Side-chain requirements of a nanobody interface with YtxJ

The site considered here on YtxJ, a bacillithiol system redox-active protein from Bacteroidota, poses a problem of mixed chemistry. Built largely from loops, it interleaves nonpolar side chains with hydrogen-bonding groups and charges of both signs, so a binder must cover the former while compensating the latter for lost water. All structures and binding outcomes below are computed rather than measured, and may be mistaken.

Target sequence: MNTTPLEKQDQLEEIKSAQGYSVIFKHNTTCPISKNRRANFEKNVELLPQGTAIYFLDLLSYREISDAIATSFDVKHESPQLLLIKDGACTFHQSLYDISAEDTAGAIRSN

Starting nanobody: QVQLQESGGGLVQAGGSLRLSCAASGNIDIGGYRGWYRQAPGKEREFVAAIFGGDITDYADSVKGRFTISRDNAKNTVYLQMNSLKPEDTAVYYCASEDLRYWGQGTQVTVSS

Backbone model:
């Protein structure tokens, strides 16, 4: 399962226009809860269906993209935060200790 | 505009305690993210503690059990209670909001041996 850094606005446009599922994981690189949740998620990415695109956003380095995500998908920013995107819309999101690769996989299968 | 103002810093002997305050004003999410960071001379600014929505808290390993973050939403103020202070805690302490979008000017904490 390949993961991609989300560092450019055109990648966000690719996510918005994609027909398949995309996961956006926003994290604060200086904060232990974000580090812990990212590590746990990466460890379990194999639970996600094949073909799921996975993006990690360092929100401190790419704040404009983080802001664009909140407005584009109408989800209040939190950190860390996972958003599941399909057909230009956020269909599932979790934050802080609630973030779970298993729950995300379940959300993909039930949609 | 968001403004953050730290206070409560000073000089204290090792083993002592200080309580820092961070008062916020302006268009800020009162119940939202607030963090404390610190920077010693010649070192990078490092995470100390944070409080999130729902009063979920997080701490650097180096301060767990000694420092406590709390807030009073009626006063739009966040506190850092620092106990069992060590010389290694000497730094300028900064308050931040909105995942580090806004920063205060800092307050000096000096812990003498």
């Amino acid at each position: 399962m390949n993961t991609t850094p989300l560092e450019k606005q055109d990648q966000l446009e690719e996510i918005k226009s994609a027909q398949g599922y995309s996961v956006i994981f926003k994290h604060n690189t200086t904060c232990p809860i974000s580090k812990n949740r990212r590590a746990n998620f990466e460890k379990n990415v194999e639970l996600l269906p094949q073909g799921t695109a996975i993006y990690f956003l360092d929100l401190l380095s790419y704040r404009e993209i983080s802001d664009a995500i909140a407005t584009s998908f109408d989800v209040k920013h939190e950190s860390p935060q996972l958003l599941l995107i399909k057909d230009g819309a956020c269909t599932f999101h979790q934050s802080l200790y609630d973030i779970s690769a298993e729950d995300t996989a379940g959300a993909i299968r039930s949609n | 505009q968001v403004q953050l103002q730290e206070s409560g810093g000073g000089l204290v002997q090792a083993g002592g305690s200080l309580r820092l305050s961070c008062a916020a004003s302006g268009n800020i999410d009162i119940g939202g993210y607030r963090g404390w960071y610190r920077q010693a001379p010649g070192k990078e600014r490092e995470f100390v503690a944070a409080i999130f929505g729902g009063d979920i808290t997080d701490y650097a390993d180096s301060v767990k059990g000694r420092f406590t973050i709390s807030r009073d939403n009626a006063k739009n103020t966040v506190y850092l209670q620092m106990n069992s202070l060590k010389p290694e805690d000497t730094a300028v302490y900064y308050c931040a909001s909105e995942d580090l979008r806004y920063w205060g000017q800092g307050t000096q904490v000096t812990v003498s041996s």

Numbering is sequential along each chain and follows no antibody scheme. Initially, binder Y37, F47, F52, I56 and D58 cover target residues 30–33, L96 and Y97, while CDR3 meets a more polar region around target N28, R63 and H77. Every mutation is in the binder, and each mutant is made from and compared with the running best.

1. Y33W/G53R alters a CDR1 tyrosine that grazes target N28 and a CDR2 glycine with no stable partner. The calculation favors the mutant, which becomes the running best. W33 packs against target C31, and R53 forms a salt bridge with target E78, although it lies near the like-charged K76. Added burial, charge pairing or both could explain the gain.

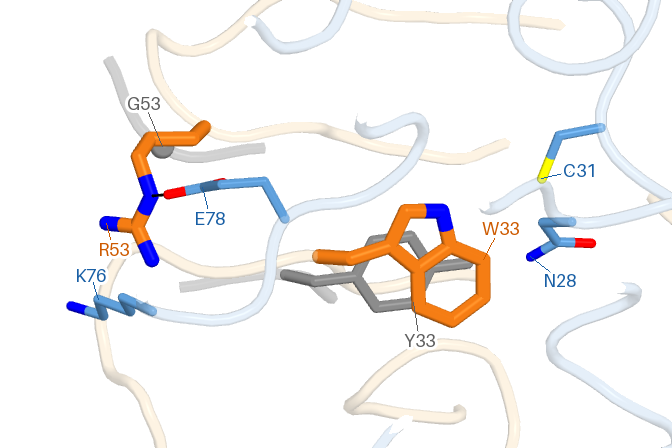
Y33W/G53R with target N28, C31, K76 and E78; old side chains are gray, new ones orange and target residues blue. These views use one predicted model apiece and draw its polar contacts as dashes; the text counts only contacts that most of the models share.

2. T57V/D58W replaces a CDR2 threonine that brushes target I33 and an aspartate that rests on target P32 and I33, hydrogen-bonding to the latter's backbone. The pair is strongly disfavored. No reliable binding pose emerges, so crowding by the indole is only a conjecture.

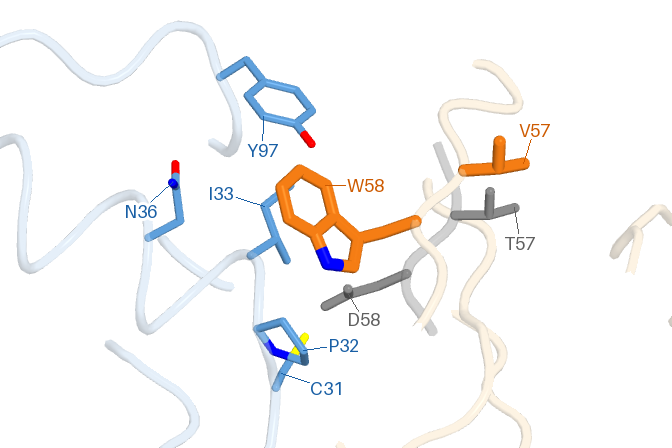
T57V/D58W beside target C31, P32, I33, N36 and Y97.

3. T57N/D58I changes the same neighbors of target I33, and the calculation disfavors it heavily. I58 retains the packing and reaches target Y97 but cannot accept the backbone hydrogen bond, while binder W33 and F52 lose target C31. A branched nonpolar group may shift the surrounding fit.

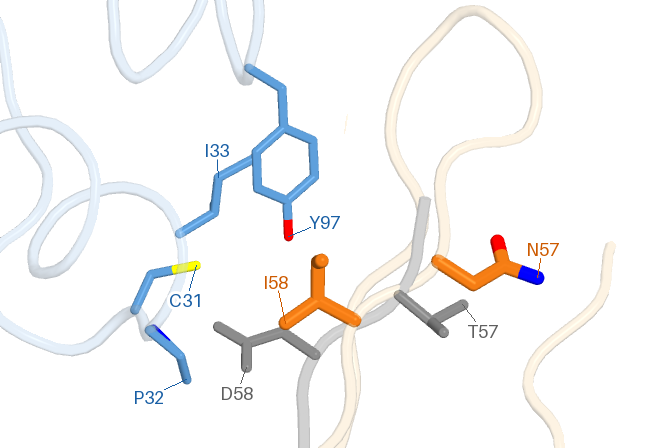
T57N/D58I with target C31, P32, I33 and Y97.

4. I56N/D99Y removes a CDR2 isoleucine lying against target L96 and Y97 and a CDR3 aspartate that hydrogen-bonds to target N28, H77 and S79. This mutant is strongly disfavored. N56 only skims target L96, and Y99 trades the side-chain hydrogen bonds for packing against target H77, E78 and S79. Either loss could be responsible.

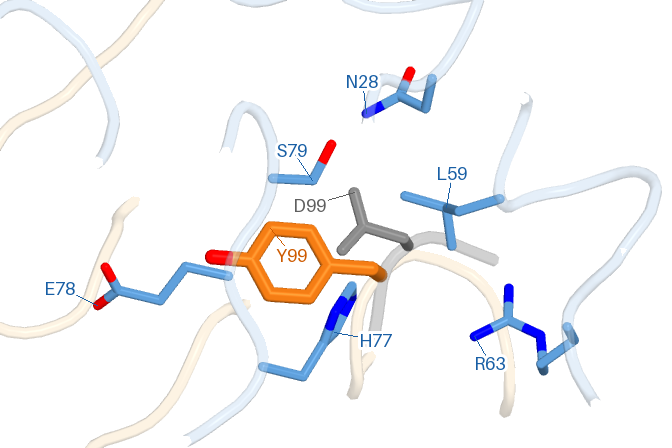
D99Y among target N28, L59, R63, H77, E78 and S79.

5. In T57S/L100R, the threonine near target I33 changes along with a CDR3 leucine touching target L60. The calculation disfavors the result. Both new residues keep the old contacts, which leaves the decline unexplained.

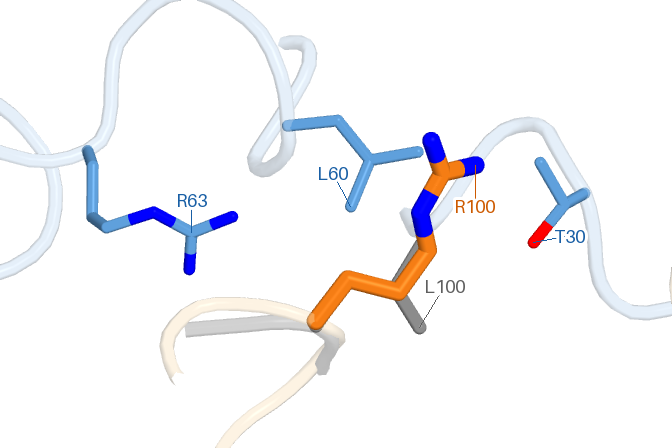
L100R with target T30, L60 and R63.

6. D29A/F52R/T57A replaces the CDR1 salt-bridge partner of target K76, a CDR2 phenylalanine contacting target C31, I33, S79 and L96, and the peripheral threonine. It is disfavored by a wide margin. R52 gains a hydrogen bond to the target S79 backbone, but the salt bridge disappears, as does packing by other residues against target T30, E78 and Y97. These losses probably outweigh the new bond.

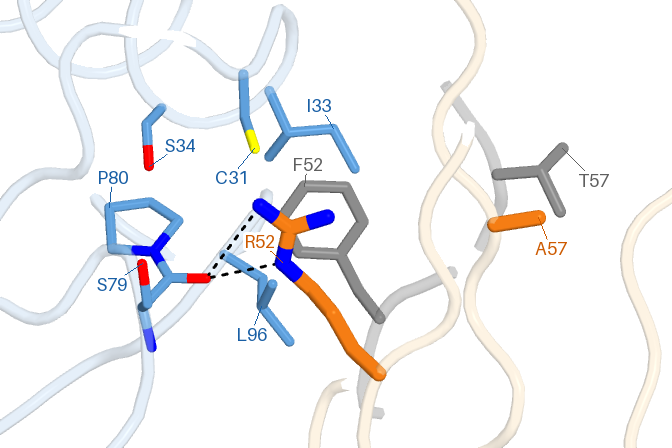
F52R/T57A near target C31, I33, S34, S79, P80 and L96.

7. I56F/D58L substitutes the isoleucine on target L96 and Y97 and the aspartate on target P32 and I33. The calculation strongly disfavors it and yields no dependable pose. Added hydrophobicity seems insufficient here, even opposite nonpolar residues.

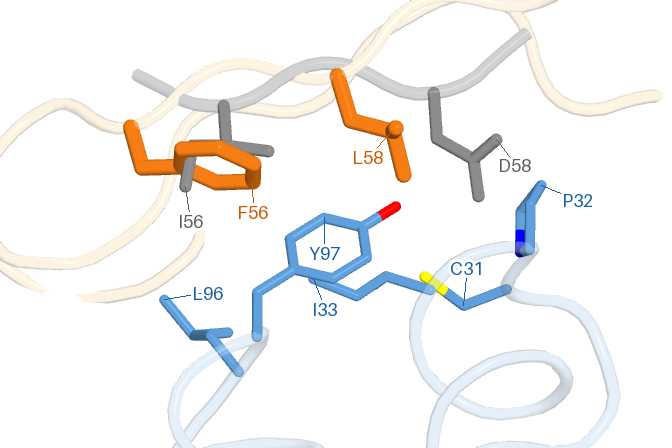
I56F/D58L with target C31, P32, I33, L96 and Y97.

8. G31D/F52H/L100G changes a CDR1 glycine without steady contacts, the phenylalanine among target C31, I33, S79 and L96, and the leucine on target L60. The combination is favored and carried forward. H52 still packs against target I33 and L96 and hydrogen-bonds to the S79 backbone, while D31 finds no partner and G100 gives up L60. A compact polar ring may supply this bond with less disruption than arginine, though its contribution is not isolated.

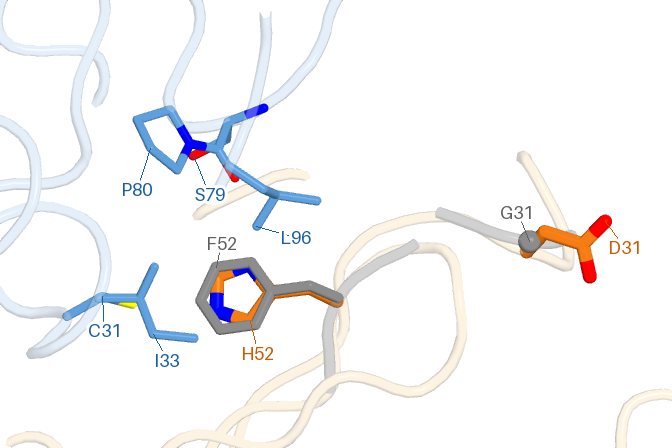
G31D/F52H with target C31, I33, S79, P80 and L96.

9. D99E/R101K exchanges the aspartate now bonded to target N28 and S79 and a CDR3 arginine that lies against target R63 and pairs with D67. The calculation disfavors the exchange. K101 preserves the packing and salt bridge, but the E99 side chain bonds to target H77 instead, and binder D29 loses target K76. The extra methylene plausibly misplaces the carboxylate.

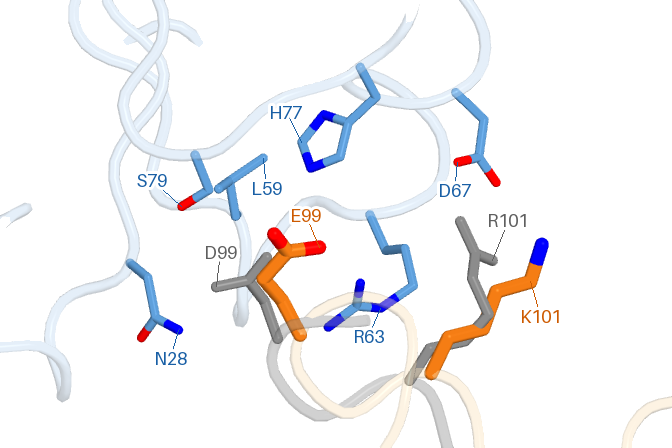
D99E/R101K amid target N28, L59, R63, D67, H77 and S79.

10. W33F/D58S shrinks the tryptophan on target C31 and the aspartate bonded to the target I33 backbone. The calculation is essentially indifferent, and the running best stands. F33 loses C31, and S58 keeps its packing without the hydrogen bond, while binder D99 regains target L59 and H77. That backbone bond thus appears dispensable, at least with a small polar replacement in this combination.

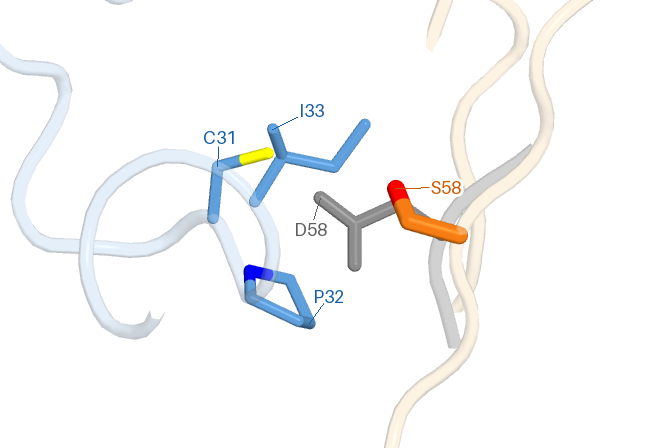
D58S beside target C31, P32 and I33.

11. I56D/T57S alters the isoleucine resting on target Y97 and the threonine at the edge of target I33. It is sharply disfavored. D56 still meets Y97, while S57 has no lasting contact. Partly desolvating a carboxylate against an aromatic ring is a likely cost.

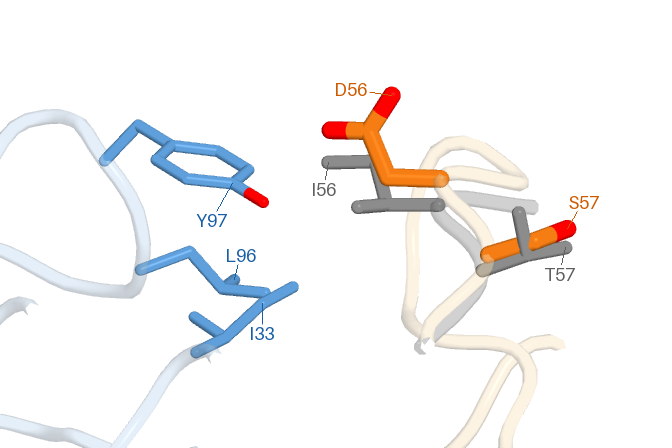
I56D/T57S with target I33, L96 and Y97.

12. D29Y/G100Q replaces the aspartate paired with target K76 and the glycine that scarcely reaches target R63. Favored by the calculation, this mutant becomes the running best. Y29 packs against K76, Q100 hydrogen-bonds to target N28 and T30 while covering L60, and binder D99 recovers target L59 and H77. Glutamine may suit this mixed surface by offering both methylenes and an amide, although Y29 could share the credit.

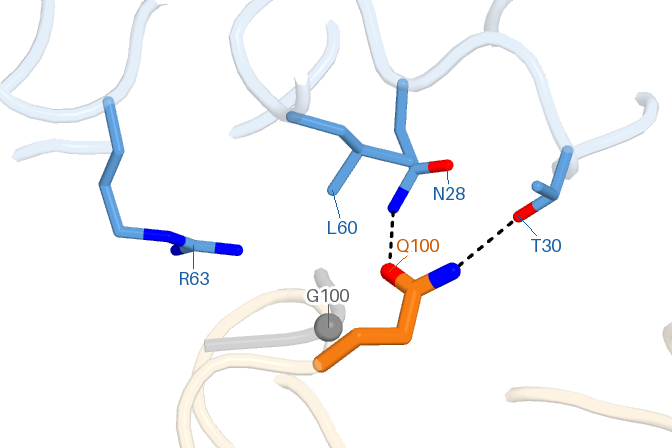
G100Q with target N28, T30, L60 and R63.

13. T57V/E98R changes the threonine bordering target I33 and a CDR3 glutamate whose backbone bonds to target R63. The mutant is strongly disfavored, and its placement is uncertain. Charge reversal near R63 might be repulsive, but no contacts are available to support this.

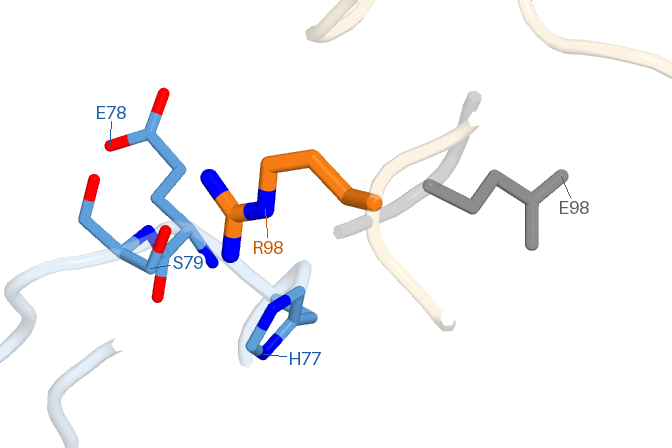
E98R superimposed on the earlier design's pose, with target H77, E78 and S79.

14. R53G/D58R/E98L replaces the partners of target E78, I33 and R63, respectively. The calculation disfavors it severely, giving no trustworthy complex. Glycine cannot maintain the salt bridge and arginine may be too large at position 58, but the effects cannot be separated.

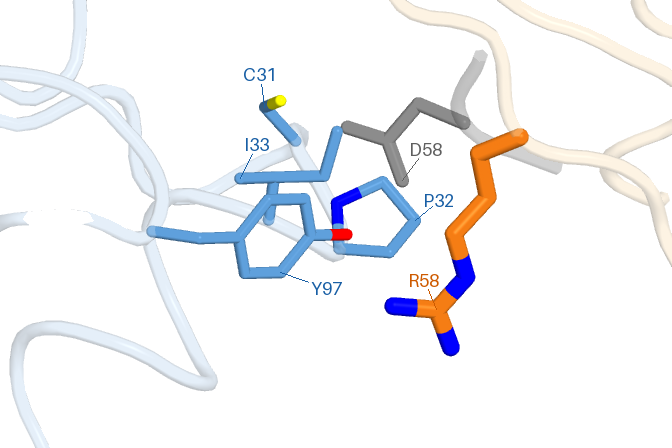
D58R near target C31, P32, I33 and Y97.

15. T57S/Q100L alters the threonine near target I33 and the glutamine engaging target N28, T30 and L60. It is strongly disfavored. S57 keeps its marginal contact, and L100 retains only the packing on L60. This suggests that the amide's hydrogen bonds matter, although a cost from T57S is not excluded.

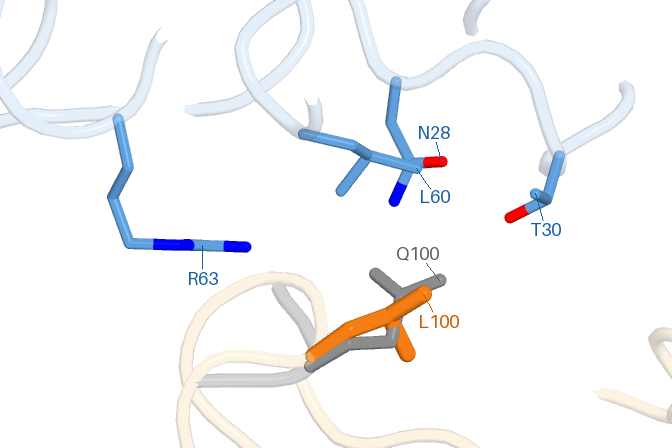
Q100L with target N28, T30, L60 and R63.

16. D58Y/R101S removes the aspartate on target P32 and I33 and the arginine paired with target D67. The calculation heavily disfavors the pair and settles on no credible pose. Bulk at position 58 and loss of the salt bridge are both possible causes.

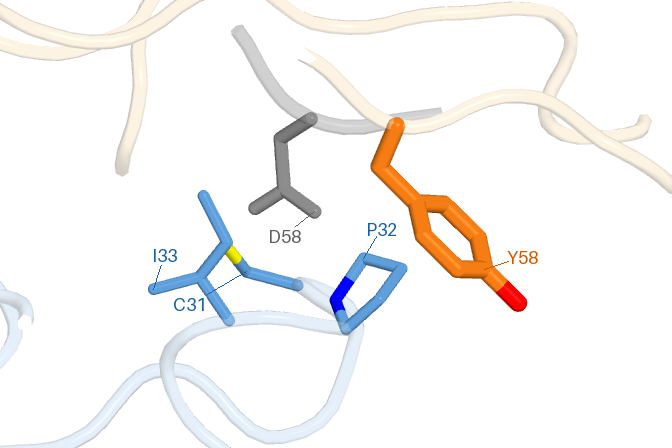
D58Y beside target C31, P32 and I33.

17. I56F/E98R/R101P changes the isoleucine on target Y97, the glutamate bonded through its backbone to target R63, and the arginine contacting target R63 and D67. The mutant is disfavored by a large margin. Without a reliable structure, distortion of CDR3 by proline remains one guess among several.

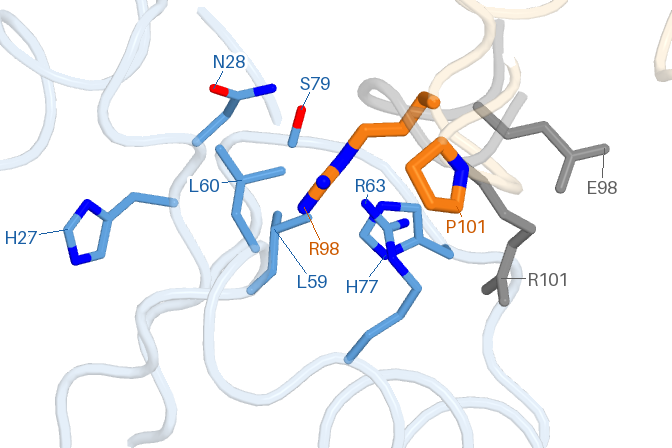
E98R/R101P superimposed on the earlier design's pose, with target H27, N28, L59, L60, R63, H77 and S79.

18. D99E/Q100E modifies the adjacent residues that together hydrogen-bond to target N28, T30, H77 and S79. The calculation strongly disfavors it. The glutamates keep the bonds to H77 and T30 but lose those to N28 and S79, and binder Y29 and Y37 lose packing. Altered reach and the missing amide donor probably disrupt the network.

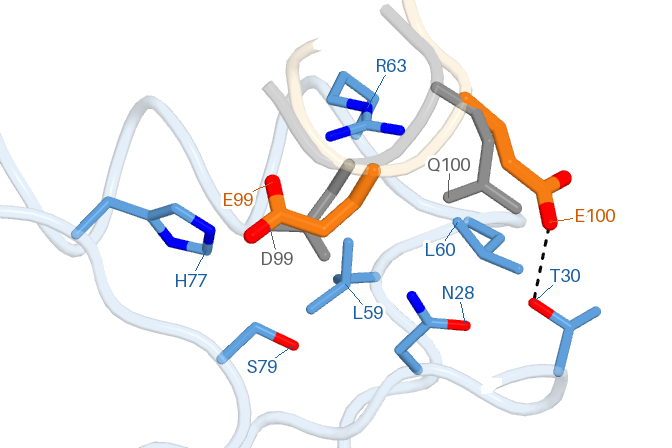
D99E/Q100E among target N28, T30, L59, L60, R63, H77 and S79.

19. Y29E/D99N/R101L replaces the tyrosine on target K76, the aspartate bonded to target N28, H77 and S79, and the arginine paired with target D67. This combination is disfavored. The new residues make only glancing contact, and binder Q100 loses its hydrogen bonds, although binder Y37 gains one to N28. CDR3 appears to loosen without these charged anchors.

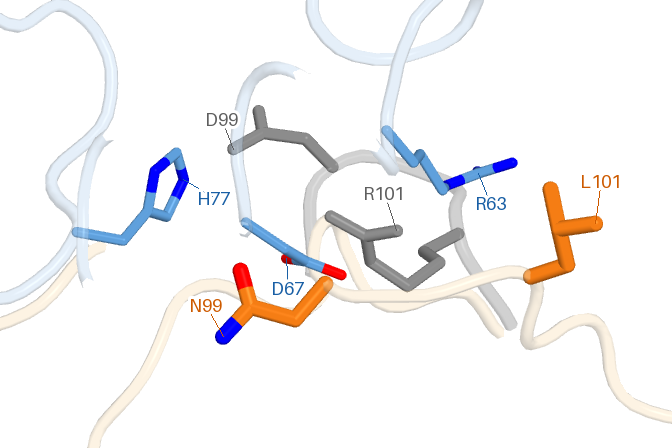
D99N/R101L with target R63, D67 and H77, the old binder superimposed on the new pose.

The best design overall is mutant 12, which carries D29Y/G31D/Y33W/F52H/G53R/L100Q relative to the start. The calculation strongly favors it over the starting nanobody and predicts its interface with confidence.

Final sequence: QVQLQESGGGLVQAGGSLRLSCAASGNIYIDGWRGWYRQAPGKEREFVAAIHRGDITDYADSVKGRFTISRDNAKNTVYLQMNSLKPEDTAVYYCASEDQRYWGQGTQVTVSS

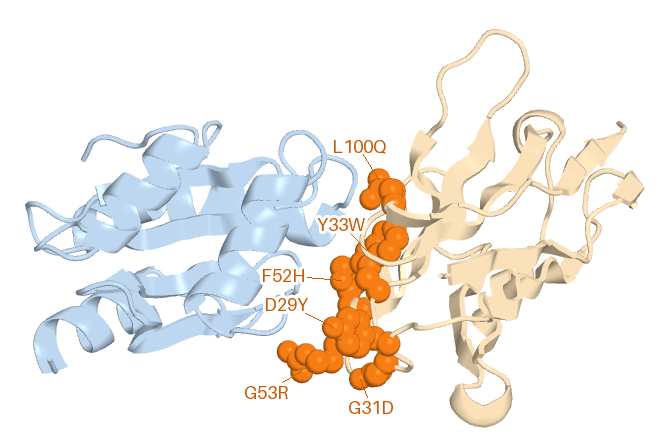
The final complex, with the target pale blue, the binder pale orange and side chains that differ from the start as orange spheres.

The predictions favor a binder whose CDR3 closely matches the target's polar groups: aspartate at 99 for target N28, H77 and S79, glutamine at 100 for target N28, T30 and L60, and a positive side chain at 101 for target D67. Around this center they favor aromatic packing by binder W33, Y37 and F47 over target residues 30–32, and by binder Y29 on target K76. In CDR2, the preferred set is histidine at 52 for the target S79 backbone, arginine at 53 for target E78, isoleucine at 56 for target Y97, and a small polar residue at 58 against target P32 and I33.

The predictions argue against large or nonpolar residues at 58, polar residues or phenylalanine at 56, lengthening or neutralizing D99, removing the Q100 amide, and replacing E98 with arginine or leucine. Every mutant altering binder T57 is also disfavored, despite that residue's slight contact. Because the mutations always occur in groups, these preferences are firmer for the combinations than for any single position.